A tryptophan near the start of the target chain lay at the center of the binding site, flanked by two helices of an 88-residue minibinder. The target was a NifU N-terminal domain-containing protein of the NIF iron-sulfur cluster assembly system, from Thermodesulfobacteriota.

Target sequence: MDAPNETSDFWQDHSLAFLEMAFRNDHRERLEQADGHGKKTGDCGDTVEFFMNLRGDTIRHLAYDINGCMNTNACCNAVISLVEGKSMADAWEITPEQVADFLETLPDDHFHCAELVVGTLYLTLANARDNQRSPWKKMYR

Starting binder sequence: GGYEELRRQGEEAERQERRLRRVIEALKEIKPRLAPDYAARAERVIRKLRLLQRFLLEWDPRSGISVAEGRRFVDDAERFLAELRAQQ

Backbone model:
């Protein structure tokens, strides 16, 4: 149901899972020497940036910055919750549908926020892989 | 300029937190008198409101939610309280 007049009660319409991610800022930080970095601007103009630190192949820490709405912030924090402590191989398998399922009440007309954030994760993973293969390039960033 | 705007946003966040605090206390007060379904809804909403309360207490201009959006969320919380009071 996407009719705006039927969802006037924000606090009943959104799950605790969604709101915990939407109101979370403790991973919002720019890292200077990240093992992986990705940045993407969506068609809506929202911008998502990830900074990833690895321990071996395990994602030790995933930090982010955004210029976007609360739905995009919730998606970033959902991705972080899904992938911190996991391998990069596991992180490659994350889908926008899984992010939406994690949040439970991401509005259908904001699914593109999940797509943007997951796309940025993939850029971050690709960058980390490239840095592992060519560590001298990270030195000059 | 920029300093004055940040100061204004912080003052507004404090005002909205005070409003929200009153809503949370009022919900806690009426919850024991509600039918079980409504009491359960009130409890779930109280948990959600505490997340917003923390956001307002720790207001940071880097937050992904504006102070104006925070005000709207408190308005919605007051509306929810009014709806529950109508059920008593």
């Amino acid at each position: 149901m996407d009719a705006p007049n039927e969802t006037s009660d924000f606090w009943q319409d959104h799950s605790l899972a969604f709101l915990e991610m939407a109101f979370r800022n403790d991973h919002r930080e720019r890292l200077e020497q990240a093992d992986g970095h990705g940045k993407k601007t969506g068609d809506c103009g929202d911008t998502v940036e990830f900074f990833m630190n690895l321990r071996g192949d395990t994602i030790r820490h995933l930090a982010y910055d955004i210029n976007g709405c609360m739905n995009t912030n919730a998606c970033c924090n959902a991705v972080i919750s899904l992938v911190e402590g996991k391998s990069m191989a596991d992180a490659w398998e994350i889908t926008p549908e899984q992010v939406a399922d994690f949040l439970e009440t991401l509005p259908d007309d904001h699914f593109h926020c999940a797509e943007l954030v997951v796309g940025t994760l993939y850029l971050t993973l690709a960058n980390a892989r490239d840095n592992q293969r060519s560590p001298w390039k990270k030195m000059y960033r | 300029g920029g300093y004055e705007e940040l100061r204004r946003q912080g003052e507004e966040a404090e005002r909205q937190e005070r409003r929200l605090r009153r809503v949370i206390e009022a919900l806690k007060e009426i919850k024991p008198r509600l039918a079980p379904d409504y009491a359960a809804r009130a409890e779930r909403v109280i948990r959600k409101l505490r997340l917003l309360q923390r956001f307002l207490l720790e207001w940071d201009p880097r937050s992904g939610i504006s102070v104006a959006e925070g005000r709207r969320f408190v308005d919605d919380a007051e509306r929810f309280l009014a709806e529950l009071r109508a059920q008593q």

All structures and outcomes here were computed, and none was tested by experiment. Each step mutated the template, meaning the best binder so far.

## Step 1: Position 58

The mutation p.Glu58Arg replaced a helix 2 glutamate that had no stable target contact. The variant's predicted affinity rose above that of the start, making it the template. Arg58 formed a backbone hydrogen bond with target Asn25, a plausible source of the gain.

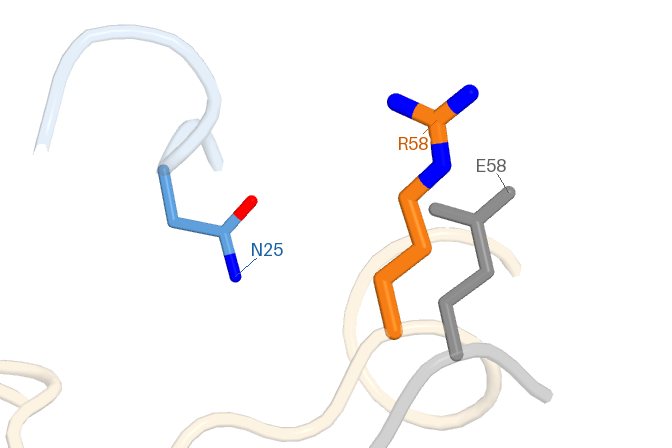
The p.Glu58Arg site, with the old side chain in gray, the new one in orange and target Asn25 in blue. Dashes in these pictures mark polar contacts in a single prediction; the text follows the consensus of the predictions, so the two can differ.

## Step 2: Position 64

In the loop after helix 2, p.Gly64Ile replaced a glycine whose backbone hydrogen-bonded to that of target Met70. The model expected improved binding, and the mutation was kept. Ile64 lay against target Arg28, Ile66 and Asn73, while the like charges of binder Arg62 and target Arg28 were no longer close. Added packing and reduced repulsion probably outweighed the lost hydrogen bond.

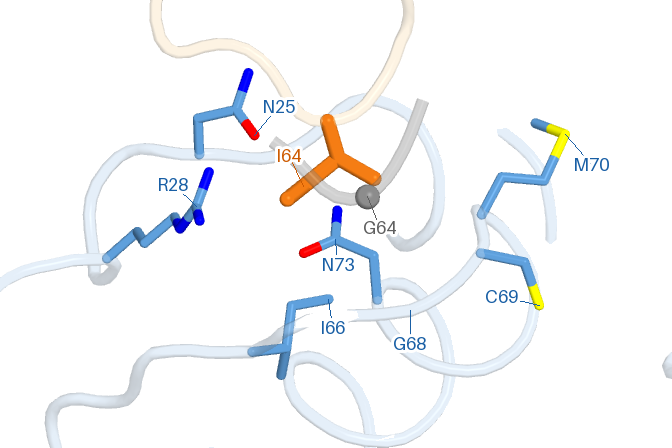
The p.Gly64Ile site among target residues including Arg28, Ile66, Met70 and Asn73.

## Step 3: Positions 47 and 79

The pair p.Arg47Phe + p.Arg79Leu replaced arginines in helices 2 and 3 that grazed target Leu16 and Ser8, respectively. In simulations, the variant bound about as favorably as the template, which was retained. Leu79 rested on target Ser8, but Phe47 found no lasting partner and binder Leu51 lost target Leu16, so the changes may have canceled out.

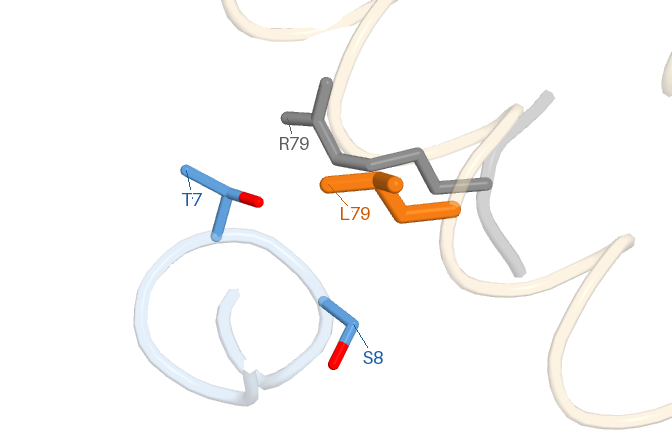
The p.Arg79Leu site beside target Thr7 and Ser8.

## Step 4: Positions 45 and 73

Next came p.Val45Leu + p.Phe73Trp. Val45 in helix 2 touched target Trp11, while Phe73 in helix 3 met target Phe10, Trp11, Phe23 and Met70 and made a backbone hydrogen bond with Trp11. Computed affinity exceeded the template's, and both mutations were carried forward. The new residues kept the same partners, and binder Arg47 now reached target Leu16. Larger side chains may have fitted this hydrophobic patch more closely, though neither could be credited alone.

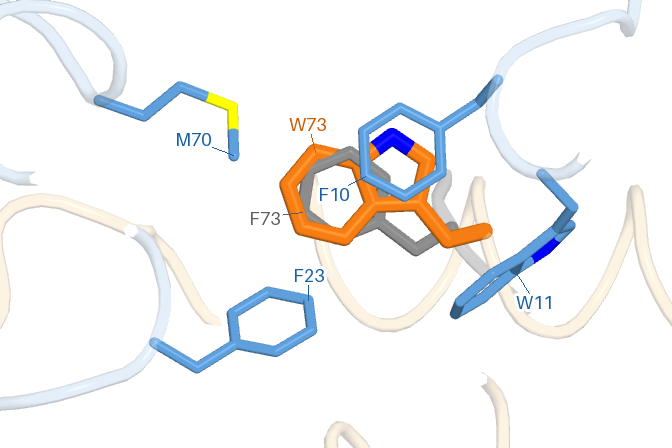
The p.Phe73Trp site with target Phe10, Trp11, Phe23 and Met70.

## Step 5: Positions 76 and 77

In helix 3, p.Asp76Ser + p.Ala77Ile changed two residues that brushed target Trp11, with Asp76 also skimming Phe10. The model expected diminished binding, so the pair was dropped. Ser76 contacted target Thr7 and Ile77 pressed on Trp11, but binder Trp73 lost its backbone hydrogen bond. The branched isoleucine may have disturbed the fit around the target's tryptophan.

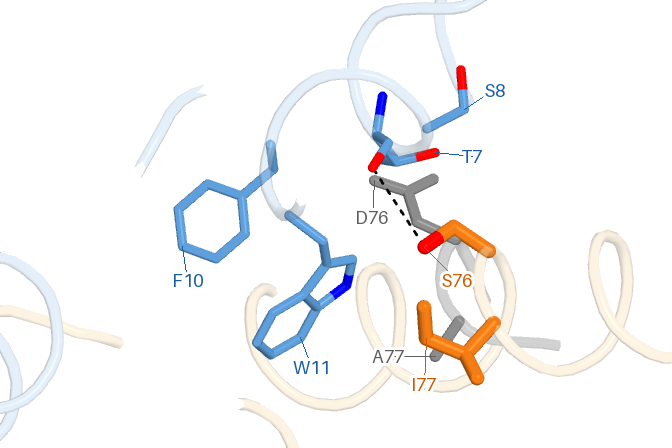
The p.Asp76Ser + p.Ala77Ile sites with target Thr7, Ser8, Phe10 and Trp11.

## Step 6: Position 80

The mutation p.Phe80Ser removed a helix 3 ring that had no persistent target contact in the template. The simulated variant bound about as favorably and was not adopted. Ser80 hydrogen-bonded to target Asp9, a bond perhaps worth little in competition with water.

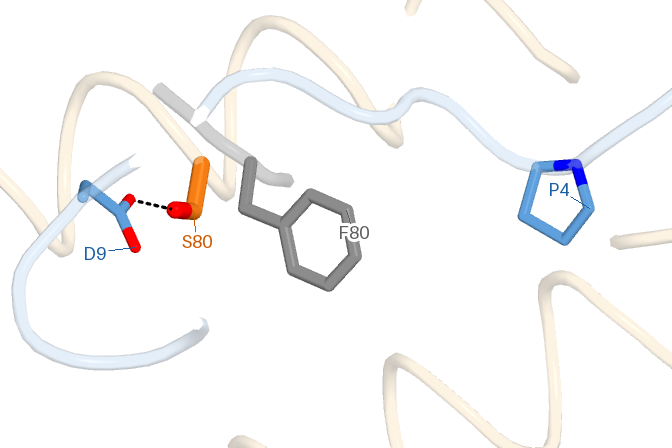
The p.Phe80Ser site with target Pro4 and Asp9.

## Step 7: Position 83

Farther along helix 3, p.Glu83Phe replaced a glutamate without a regular target partner. Predicted affinity stayed roughly level, leaving the template in place. Phe83 also failed to engage the target, which probably explained the indifference.

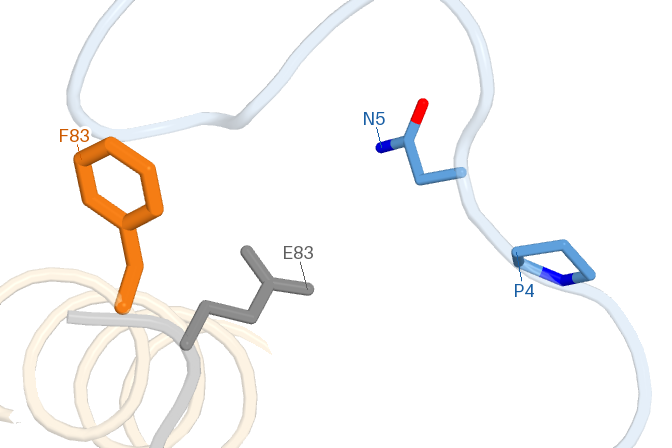
The p.Glu83Phe site with target Pro4 and Asn5.

## Step 8: Positions 52 and 73

The pair p.Leu52Phe + p.Trp73Phe altered a helix 2 leucine touching target Trp11 and Phe23, and the tryptophan spanning the hydrophobic patch. The model expected essentially unaltered binding, and the template stood. Phe52 kept both partners, Phe73 lost only target Phe23, and binder Ile64 gained target Met70. Growth at one position may have offset shrinkage at the other.

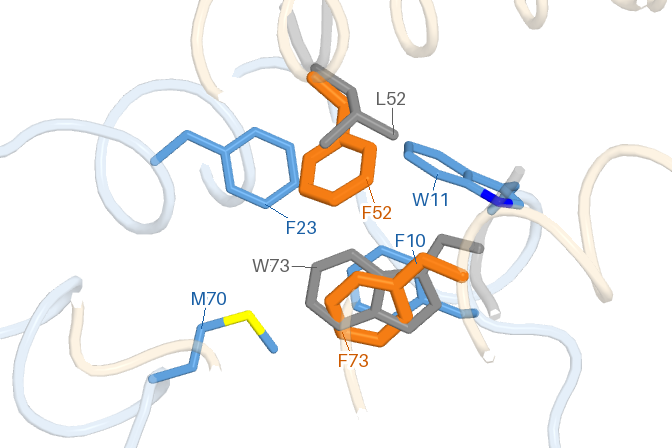
The p.Leu52Phe + p.Trp73Phe sites with target Phe10, Trp11, Phe23 and Met70.

## Step 9: Position 45

With p.Leu45Tyr, an aromatic ring replaced a leucine lying against target Trp11. In simulations, this variant bound about as well as the template and was set aside. Tyr45 still touched Trp11 and added a hydrogen bond to target Asp9, again suggesting that bonding to this aspartate offered little.

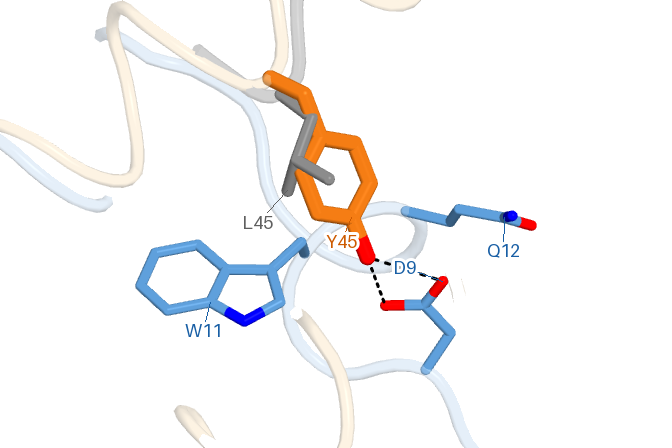
The p.Leu45Tyr site with target Asp9, Trp11 and Gln12.

## Step 10: Positions 47 and 49

In helix 2, p.Arg47Ala + p.Leu49Phe changed residues contacting target Leu16 and Trp11, respectively. Predicted affinity rose, and the variant became the template. Both contacts persisted, and binder Ile64 gained target Gly68. Phe49 may have offered Trp11 a better aromatic surface while alanine sufficed beside Leu16, but their contributions were not separated.

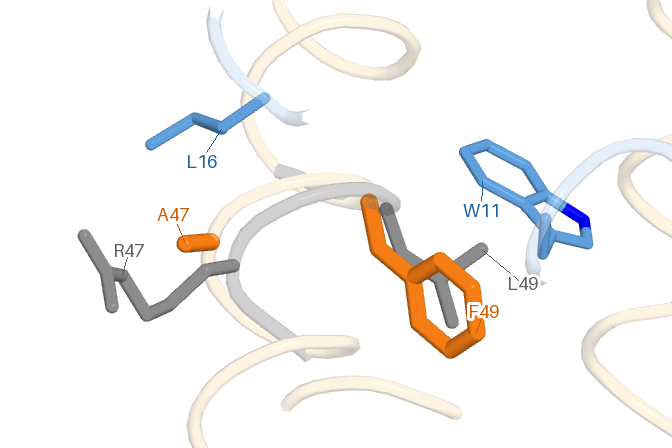
The p.Arg47Ala + p.Leu49Phe sites with target Trp11 and Leu16.

## Step 11: Positions 49 and 73

The pair p.Phe49Leu + p.Trp73Gln replaced two rings bordering target Trp11, the second also covering Phe10, Phe23 and Met70. The model expected greatly diminished binding, and the pair was rejected. Leu49 still touched Trp11. Gln73 kept Phe10 and Trp11, adding a hydrogen bond to the latter, but lost Phe23 and Met70; binder Ile64 also lost target Gly68. A polar amide probably suited the hydrophobic patch poorly, although reverting position 49 may have contributed.

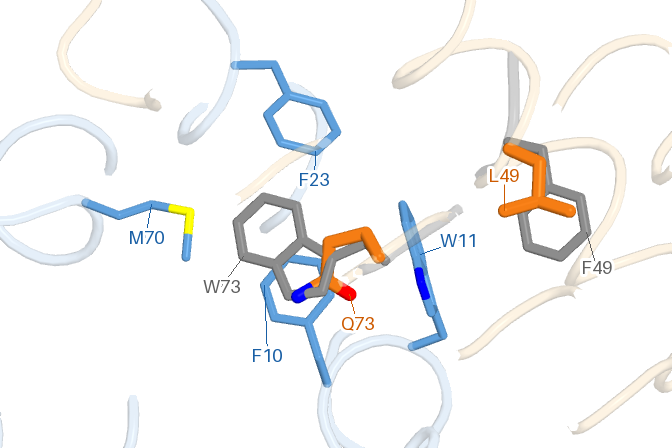
The p.Phe49Leu + p.Trp73Gln sites with target Phe10, Trp11, Phe23 and Met70.

## Step 12: Positions 48 and 77

The next variant carried p.Lys48Trp + p.Ala77Phe. Lys48 in helix 2 hydrogen-bonded to the backbone of target Trp11 and His14 and lay along Trp11, Ser15 and Leu19, whereas Ala77 only grazed Trp11. The simulated variant bound far less favorably than the template and was discarded.

Both new rings touched target Trp11, and Trp48 also met Gln12, but the lysine's hydrogen bonds vanished. Binder Phe49, Leu51 and Leu52 lost target Trp11, Leu16 and Phe23, respectively. Lost polar anchoring, crowding or both probably unsettled helix 2.

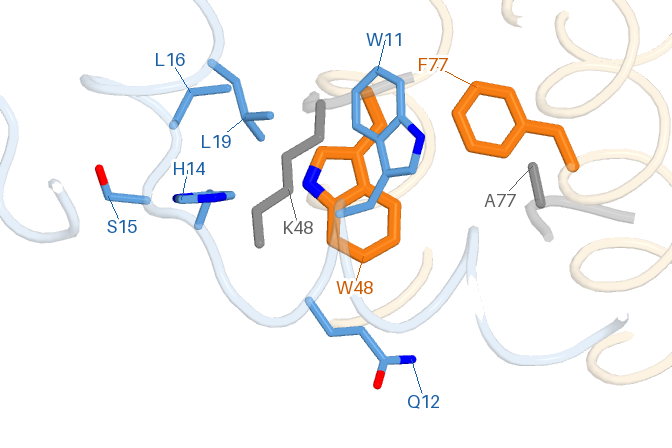
The p.Lys48Trp + p.Ala77Phe sites with target Trp11, Gln12, His14, Ser15, Leu16 and Leu19.

## Step 13: Positions 73 and 87

In helix 3, p.Trp73Met + p.Gln87Ala replaced the tryptophan on the hydrophobic patch and a glutamine outside the interface. Computed affinity remained near the template's, so neither was kept. Met73 retained target Phe10, Trp11, Phe23 and the backbone hydrogen bond, while Ala87 stayed unengaged. Binder Phe80 gained target Trp11 and Gln12, and binder Ile64 regained target Asn73. Flexible, nonpolar methionine apparently could stand in for a ring.

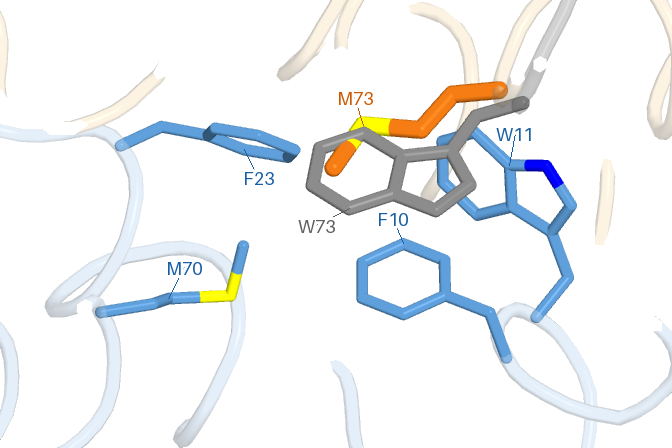
The p.Trp73Met site with target Phe10, Trp11, Phe23 and Met70.

## Step 14: Positions 83 and 84

The pair p.Glu83Ile + p.Leu84His changed helix 3 residues lacking stable target contacts. The model expected much the same binding, and the template was retained. Neither new residue engaged the target, probably limiting their influence, although binder Phe80 and Ile64 gained the same contacts as in step 13.

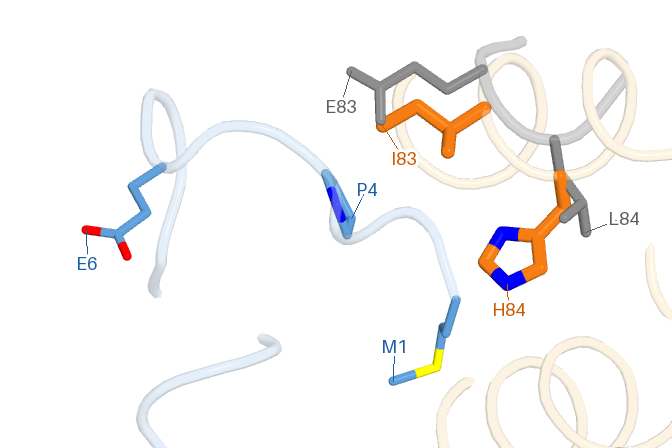
The p.Glu83Ile + p.Leu84His sites with target Met1, Pro4 and Glu6.

## Step 15: Positions 59 and 73

With p.Trp59Phe + p.Trp73Tyr, smaller rings replaced an unengaged loop tryptophan and the one on the hydrophobic patch. In simulations, the variant roughly matched the template and was not adopted. Phe59 remained unengaged, Tyr73 kept every contact except target Phe23, and binder Phe80 again reached target Trp11 and Gln12. Tyrosine's ring probably preserved enough nonpolar surface.

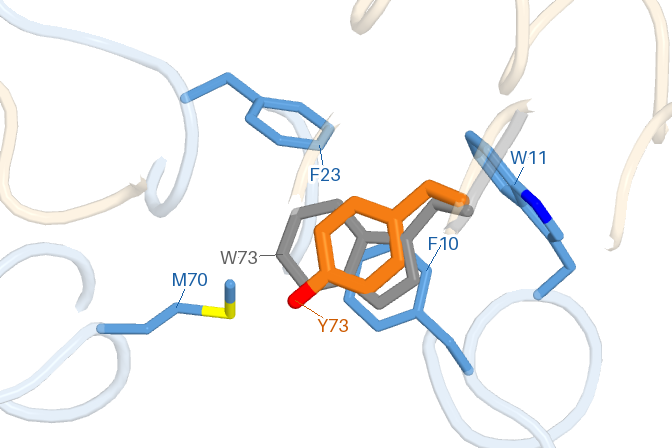
The p.Trp73Tyr site with target Phe10, Trp11, Phe23 and Met70.

## Step 16: Position 45

The mutation p.Leu45Gln put a polar residue where leucine had leaned on target Trp11. Predicted affinity stayed about level, and the template held. Gln45 only skimmed Trp11, while binder Ile64 regained target Asn73. Close packing at position 45 seemed dispensable in this background.

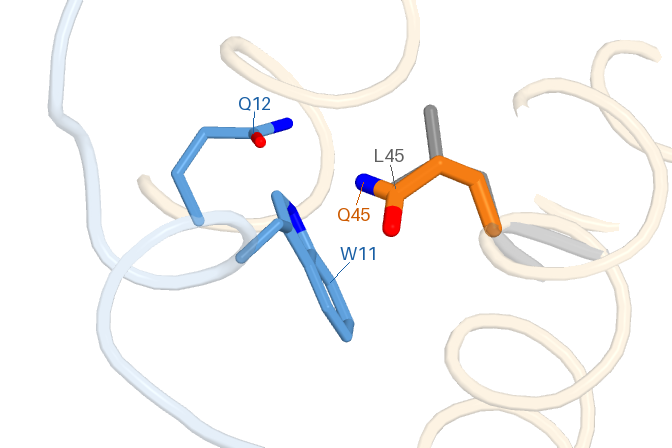
The p.Leu45Gln site with target Trp11 and Gln12.

## Step 17: Positions 41 and 83

The pair p.Arg41Thr + p.Glu83Trp replaced a helix 2 arginine that brushed target Gln12 and the unengaged helix 3 glutamate. The model expected little change in binding, so the template remained. Thr41 met target Met1, binder Trp83 and Phe80 met target Pro4, and binder Arg79 met target Thr7, while binder Ile64 lost target Gly68. The target's N-terminal segment may have been too mobile to reward packing.

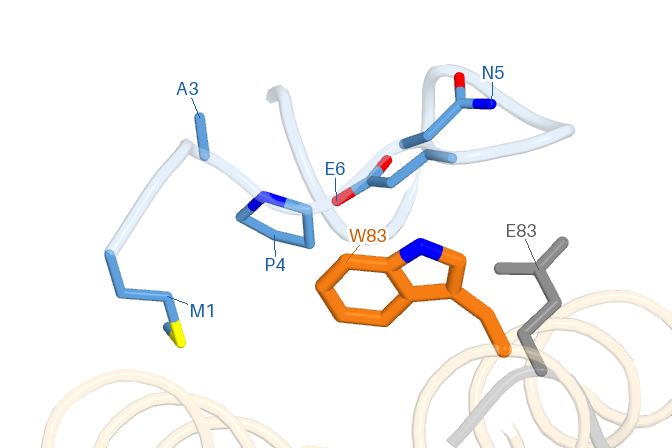
The p.Glu83Trp site with target Met1, Ala3, Pro4, Asn5 and Glu6.

## The resulting design

The best design was the template from step 10, carrying p.Val45Leu + p.Arg47Ala + p.Leu49Phe + p.Glu58Arg + p.Gly64Ile + p.Phe73Trp. Its predicted binding was far better than that of the start.

Final binder sequence: GGYEELRRQGEEAERQERRLRRVIEALKEIKPRLAPDYAARAERLIAKFRLLQRFLLRWDPRSIISVAEGRRWVDDAERFLAELRAQQ

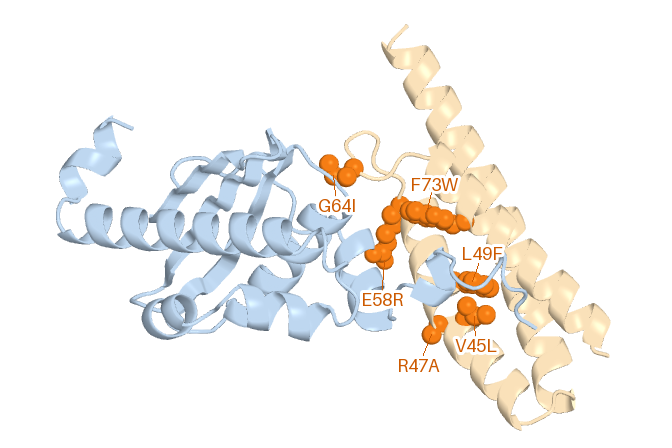
The whole final complex, with the target in pale blue, the binder in pale orange and side chains differing from the start as orange spheres.

The predictions favored a binder that surrounded target Trp11 and covered the neighboring hydrophobic surface. Binder Leu45, Phe49, Leu52 and Trp73 enclosed that tryptophan, while Ala47, Leu51, Phe55 and Ile65 extended the interface over target Leu16, Leu19, Phe23 and Met70. Position 73 appeared to need a large, mostly nonpolar side chain: tryptophan served, as did phenylalanine, tyrosine or methionine in paired mutations. Position 45 was more permissive. The clearest individual gains came from an arginine at 58, bonding to target Asn25, and an isoleucine at 64, beside target Ile66.

The predictions also favored keeping Lys48, with its bonds to the target backbone, and a small residue at 77. Glutamine at 73, tryptophan at 48 and bulk at 77 looked best avoided, although each was tested only alongside another mutation. Reaching for the target's first nine residues or remodeling the end of helix 3 brought no predicted benefit.